Stepwise mutation of a nanobody against Acroporidae thioredoxin

Target, thioredoxin from Acroporidae: MLEFEGSEKEYEHILKSYPDKLLVIDFFAEWCGPCRHMKPCLRECDEKYPEIVIVKVDVDANEAVANKENIEVMPTFIFYKNGMKLGEFSGSSKEALMNKIQEFLNDK

Starting nanobody (VHH), numbered sequentially along the chain: QVQLQESGGGLVQAGGSLRLSCAASGSLASIDRVDWDRQAPGKQRELVATILDDGTTAYADSVKGRFTISRDNAKNTVYLQMNSLKPEDTAVYYCNAVKFLRGGKTDDYWGQGTQVTVSS

The predicted pose of the binder on its target:
Amino acid sequence: MLEFEGSEKEYEHILKSYPDKLLVIDFFAEWCGPCRHMKPCLRECDEKYPEIVIVKVDVDANEAVANKENIEVMPTFIFYKNGMKLGEFSGSSKEALMNKIQEFLNDK
Amino acid sequence: QVQLQESGGGLVQAGGSLRLSCAASGSLASIDRVDWDRQAPGKQRELVATILDDGTTAYADSVKGRFTISRDNAKNTVYLQMNSLKPEDTAVYYCNAVKFLRGGKTDDYWGQGTQVTVSS
């Protein structure tokens, strides 16, 4: 899984640069305990689903991107395919995250 | 058609540095993304670093701050500078050039890989 740091323009380019994948954008902060709790689940998903790319965005290092996506609660997971937002989910539920991944992979 | 050849791998002590090269025989001008992947024995291939056609980069969290991907269009080559190497960086490193196609499909071109071994 990748960690992104850059401009809004670079972020938008990343969103379009995996056209054959489901992008899972994880907005996190280093001080966020629930975000750390989700780390093992994210590794498991990354290994289990070759059809996804997980992109982590530290909100403290990427304030412009976090503001553009209106991130107020962490962790927040936003789902993209080829630059199109499919949905989002906030919170640390492993079951909810995996269900959303399966939903958007099957919606093909 | 694009053919890729990785080089620059080898044996290095922990804390050392290596620079990998991915030389293309065809033009990289039509290539939308170049990735470096790695595969350790008994593990799945891992995306390590990416560079897009506008110079945008992203890195695996395990290598961020230590590895730098770059592109030299004049030499038709993509580089991976690897600093502060750890034994867990031991793997075969592959470059992958990706061309975007209609309908969300891709053409992928892979090199044969270069071995990196980091001793403790």

All structures and effects on binding described here were computed, and none was tested by experiment.

1. Y59P was annotated as strongly affinity-reducing in the prediction. In the starting design, the backbone of this CDR2 residue formed a hydrogen bond with the backbone of target E3, which lies in a strand. With proline, the nanobody could not be placed reliably on the target. Proline lacks an amide hydrogen and restricts main-chain geometry, so it probably disrupted the pairing of the two backbones. The starting design remained the incumbent, meaning the best design so far.

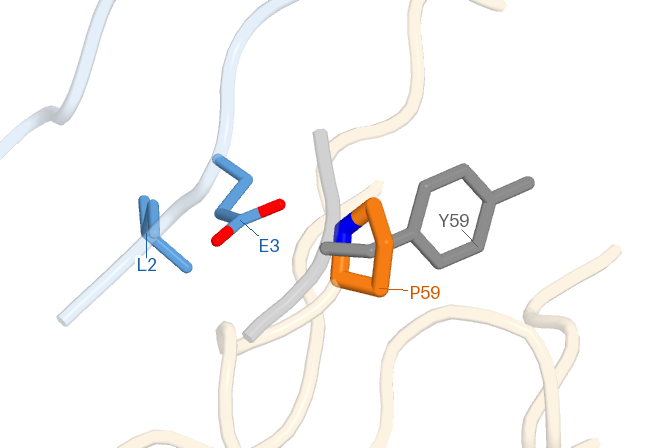
Y59P beside target L2 and E3, with the old side chain in gray, the new one in orange and target residues in blue. These views use one predicted model apiece and draw its polar contacts as dashes; only those that persist from model to model count as bonds in the text.

2. In comparison to the incumbent, the binder carrying L52F showed a large loss of predicted affinity. The CDR2 leucine had rested against H13, I14 and S17 on a target helix, whereas the mutant had no well-defined binding mode. Phenylalanine is also hydrophobic, but its larger, rigid ring may have fitted this helical surface poorly. The mutation was discarded.

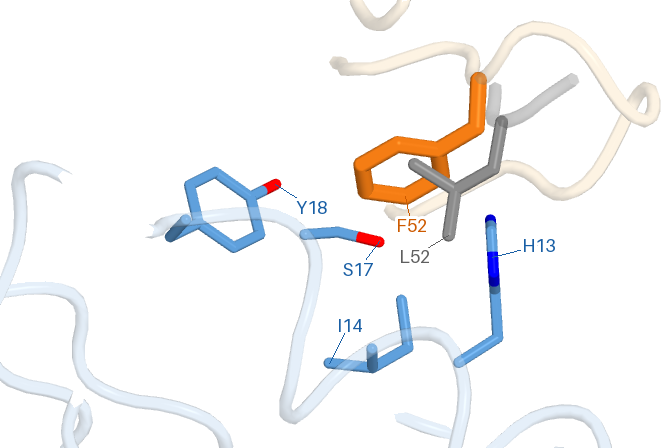
L52F with target H13, I14, S17 and Y18.

3. Per the model, T50N probably impaired recognition of the target severely. T50, in CDR2, had been hydrogen-bonded to target Y18, and no dependable complex was obtained after its replacement. Asparagine can also form hydrogen bonds, which suggested that the branched shape or methyl group of threonine mattered in addition to its polarity. Threonine was retained.

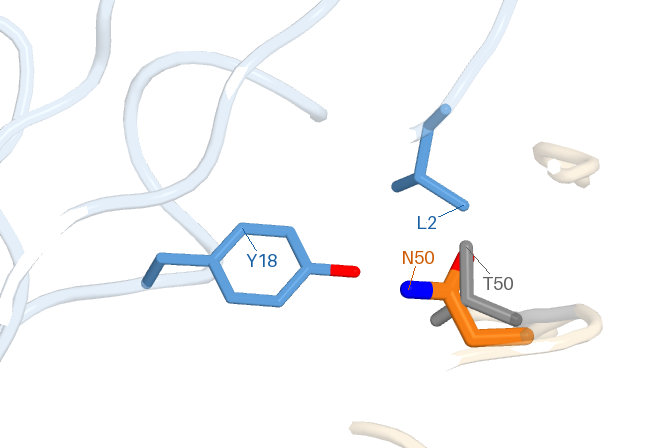
T50N overlaid on the earlier design's pose, with target L2 and Y18.

4. The computed annotation for R33W was strongly affinity-reducing. R33, in CDR1, had donated a hydrogen bond to the backbone of target S17 while lying against target Y18. The position of the tryptophan variant on the target was uncertain. A bulky indole presumably could not reproduce the way arginine combines a long, flexible stem with a hydrogen-bonding tip. The incumbent was unchanged.

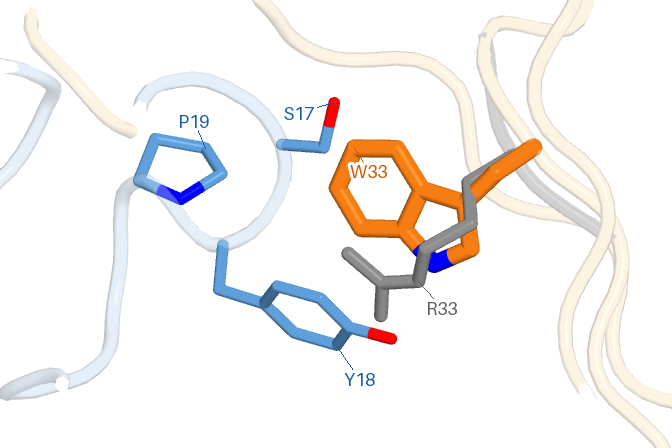
R33W superimposed on the earlier design's pose, near target S17, Y18 and P19.

5. Relative to the incumbent, the binder carrying G104P showed essentially no change in predicted affinity. The CDR3 glycine had formed a main-chain hydrogen bond with the backbone of target D20, while proline only grazed P19 and D20 in that target loop. This bond therefore appeared dispensable, and proline was tolerated here far better than at binder position 59. With no advantage to offer, the mutation was not carried forward.

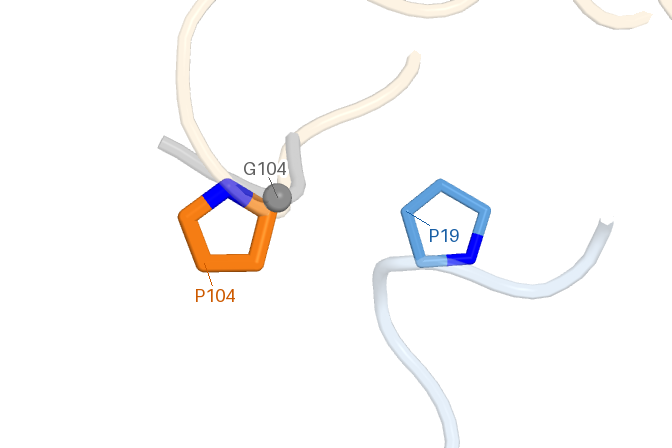
G104P next to target P19.

6. According to the model, L52N probably caused a severe loss of target recognition. The leucine's contacts with target H13, I14 and S17 gave way to a complex that could not be modeled with confidence. Asparagine is close to leucine in size but polar, and so is a poor partner for a nonpolar side chain such as that of target I14. Together with step 2, this suggested that the site depended on both the shape and the hydrophobicity of leucine, which was kept.

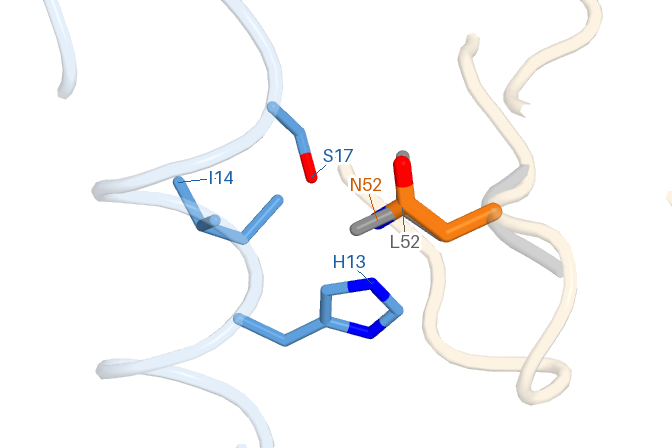
L52N overlaid on the earlier design's pose, with target H13, I14 and S17.

7. R33K was predicted to be strongly affinity-reducing. Arginine had engaged the target through the S17 backbone and Y18, but the lysine variant found no reliable orientation. Because lysine preserves the positive charge, charge alone seemed insufficient. The flat guanidinium group, which can donate hydrogen bonds in several directions and lie against an aromatic ring, was the likelier requirement. Arginine stayed.

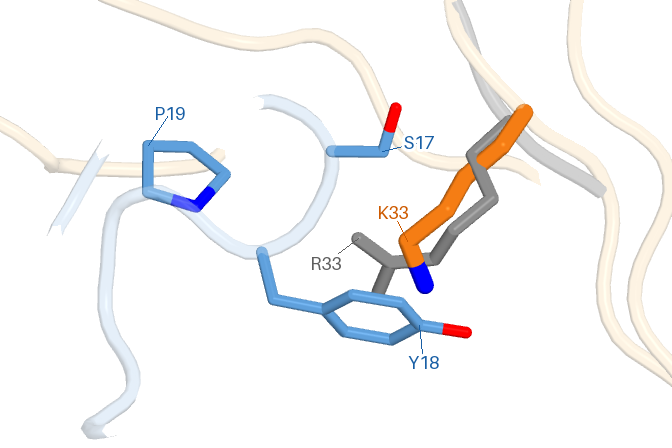
R33K placed on the earlier design's pose, beside target S17, Y18 and P19.

8. Compared with the incumbent, the binder carrying R102G showed a gain in predicted affinity. Neither arginine nor glycine at this CDR3 position made a persistent contact with the target, so the contacts did not explain the gain. An indirect effect of greater loop freedom or reduced positive charge was possible. The R102G variant became the incumbent.

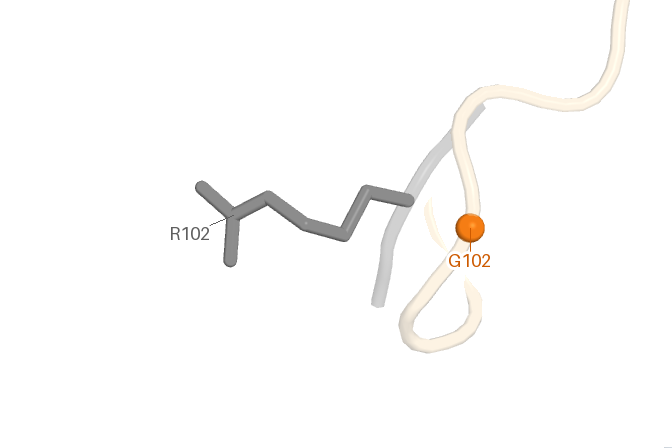
R102G, with no target residue near enough to be drawn.

9. Per the model, D35V probably impaired recognition of the target to a large degree. The CDR1 aspartate had only brushed target Y18, and valine made no lasting contact. Elsewhere, binder R33 gained a salt bridge to target D20, and binder Q44 came against target E47. These additions did not account for the loss, although they hinted that D35 had helped to position neighboring side chains or the nanobody as a whole. New contacts were thus no guarantee of a better design, and the mutation was dropped.

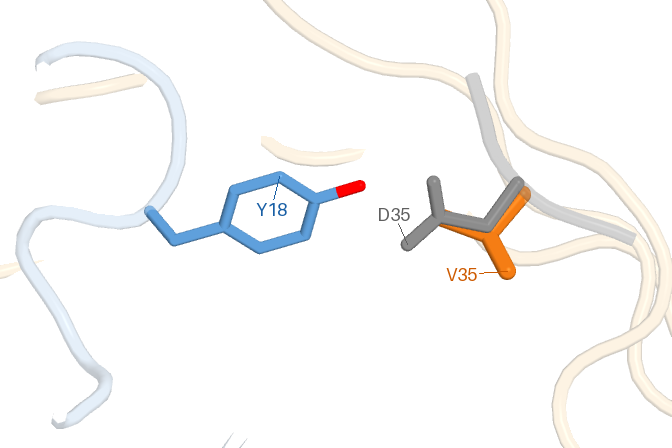
D35V near target Y18.

10. The computed annotation for A58I was affinity-enhancing. Alanine at this CDR2 position had reached only target L2. Isoleucine kept that contact and extended to E3 and F4 on the same strand and to I14 on the target helix. Its larger aliphatic side chain plausibly filled a mostly hydrophobic space between strand and helix. In addition, binder T50 settled against target Y18 and binder D61 formed a backbone-to-backbone hydrogen bond with target M1, while binder D53 lost its hydrogen bond to target H13. The design with A58I+R102G became the incumbent.

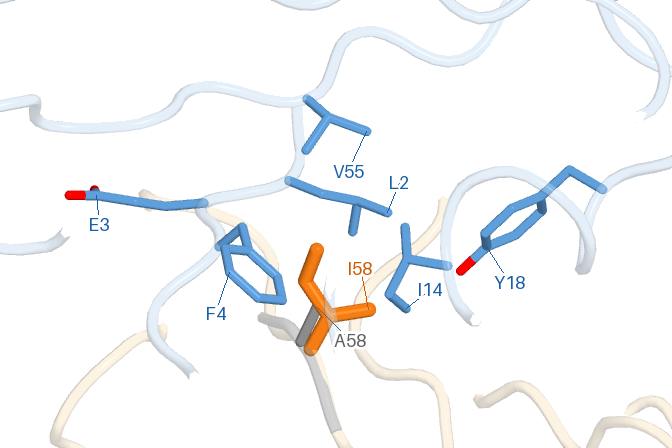
A58I among target L2, E3, F4, I14, Y18 and V55.

11. In comparison to the incumbent, the binder carrying I58Y showed a large loss of modeled affinity. Tyrosine still met target L2 and I14 but no longer contacted E3 or F4. The disturbance spread along CDR2: binder L52 separated from target I14, and binder D54 lost both its hydrogen bond and its close fit to target H13. The long, polar-tipped ring probably exceeded the available space and displaced the loop from the helix. Isoleucine was retained.

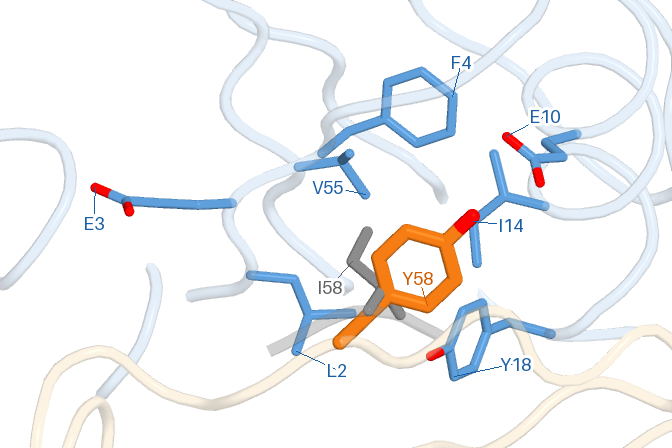
I58Y with target L2, E3, F4, E10, I14, Y18 and V55.

12. The model indicated that R33T probably weakened target recognition greatly. No trustworthy arrangement of the complex emerged, and threonine was likely too short to reach the target S17 backbone and Y18 as arginine had. An aromatic, a cationic and a small polar residue had now each failed to substitute at this CDR1 position. The incumbent stood.

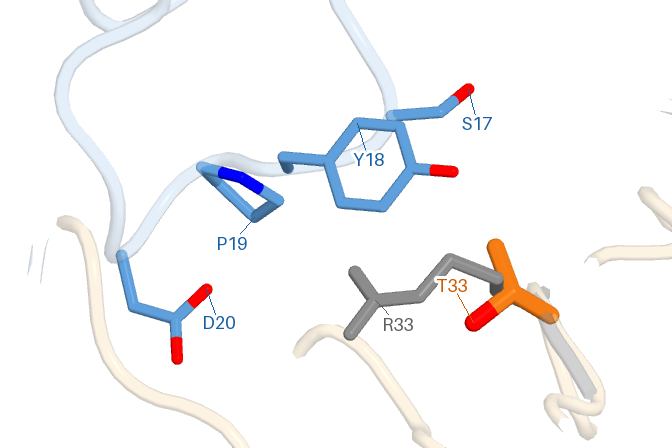
R33T overlaid on the earlier design's pose, with target S17, Y18, P19 and D20.

13. D53H was annotated as affinity-neutral in the prediction. In the incumbent, this CDR2 aspartate made only glancing contact with target H13, and histidine made no consistent contact at all. Binder L52 also lost its contact with target I14, without evident cost. Position 53 thus appeared peripheral, in agreement with step 10, where the design improved despite losing the D53 hydrogen bond. The mutation was not adopted.

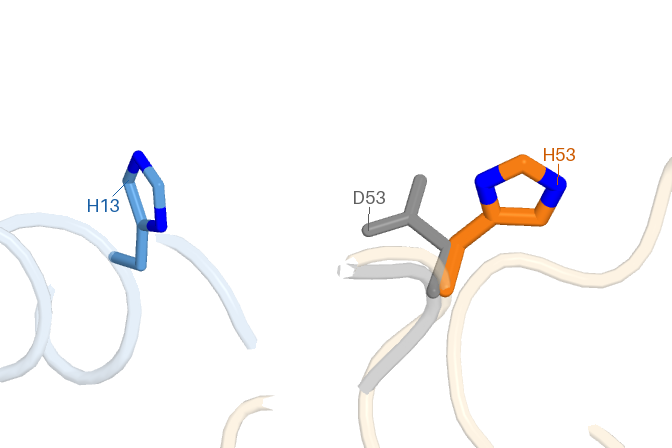
D53H beside target H13.

14. Against the incumbent, the binder carrying T50N, now in the A58I+R102G background, showed a large loss of predicted affinity. Unlike in step 3, the contacts of the mutant could be examined. Asparagine preserved the hydrogen bond to target Y18 but lost the close packing that threonine made with that residue, and a restored hydrogen bond from binder D53 to target H13 did not compensate. The comparison suggested that position 50 needed a snug fit as well as a polar group. Threonine was again kept.

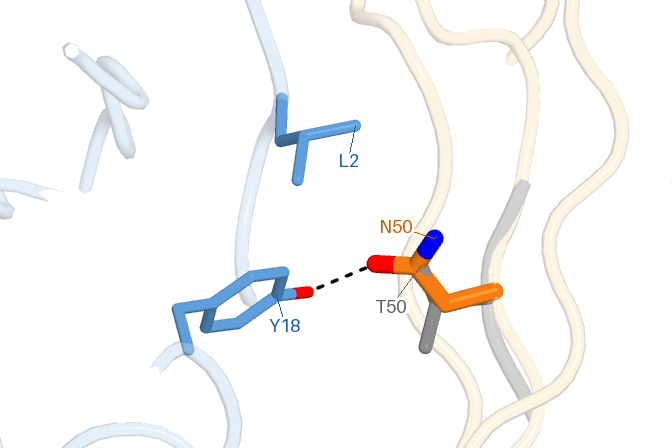
T50N with target L2 and Y18.

15. Per the model, T50K probably impaired recognition of the target severely. Where threonine had both bonded to and nestled against target Y18, lysine left the binding geometry unresolved. A long, charged side chain was presumably hard to accommodate beside target L2 and Y18, where it would lose water without an obvious counter-charge. The mutation was rejected.

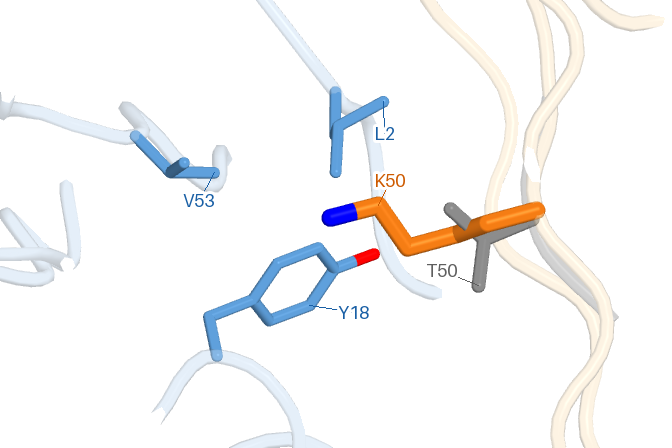
T50K superimposed on the earlier design's pose, near target L2, Y18 and V53.

16. The computed annotation for Y59V was affinity-neutral. Valine maintained the main-chain hydrogen bond that tyrosine had made with target E3, and binder D61 gained a packing contact with target K56. Set beside Y59P, although that was tested in an earlier background, the result suggested that this CDR2 position acted chiefly through its backbone. Valine suits an extended chain and keeps the amide hydrogen that proline lacks. The incumbent was left as it was.

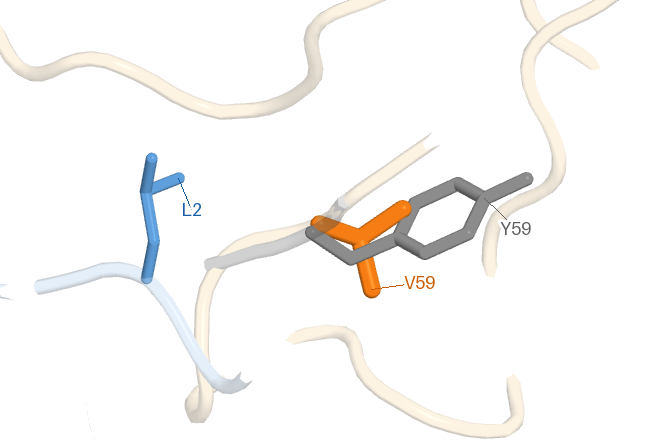
Y59V next to target L2.

The best design overall carried A58I+R102G. Its predicted binding was far better than that of the starting nanobody, and its interface was modeled with confidence.

Final sequence: QVQLQESGGGLVQAGGSLRLSCAASGSLASIDRVDWDRQAPGKQRELVATILDDGTTIYADSVKGRFTISRDNAKNTVYLQMNSLKPEDTAVYYCNAVKFLGGGKTDDYWGQGTQVTVSS

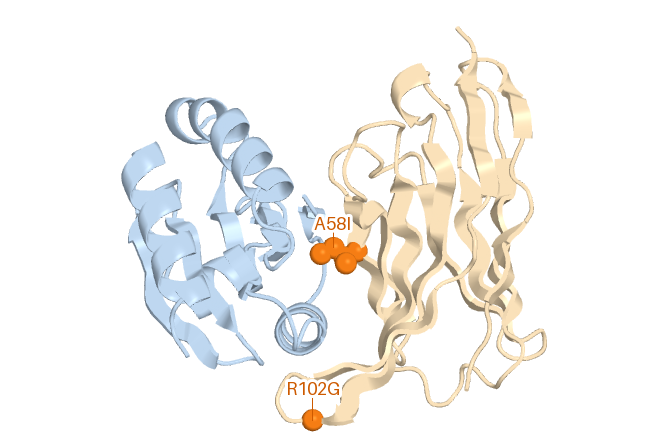
The whole final complex, with the target in pale blue, the binder in pale orange and the side chains that differ from the start as orange spheres.

Taken together, the predictions favored a binder whose CDR2 covered the target's N-terminal strand and the adjacent helix with closely fitting side chains. At binder position 58 they preferred isoleucine, which spanned the two elements, to the smaller alanine or the larger tyrosine. They also favored leucine at 52 against target H13, I14 and S17, threonine at 50 for both hydrogen bonding and packing with target Y18, and arginine at CDR1 position 33 for the target S17 backbone and Y18. Position 59 appeared to need a backbone able to pair with target E3, which tyrosine and valine both supplied. Aspartate at 35 and glycine at 102 were preferred for reasons that direct contacts did not reveal.

Other binder residues contributed to the modeled interface but were never varied. K64 formed salt bridges with target E3 and E5, and D61 formed one with target K56. L47 met target L2, D54 and T56 lay along the target helix, and F100 and T106 covered the stretch around target P19. Binder D108 sat close to the like-charged target D20, a possible but untested liability. Positions 53 and 104 tolerated the substitutions tried without benefiting from them. The predictions argued against aromatic rings at 52 or 58, asparagine at 50 or 52, lysine at 50, valine at 35, proline at 59 and every tested replacement of R33, even one that preserved its charge.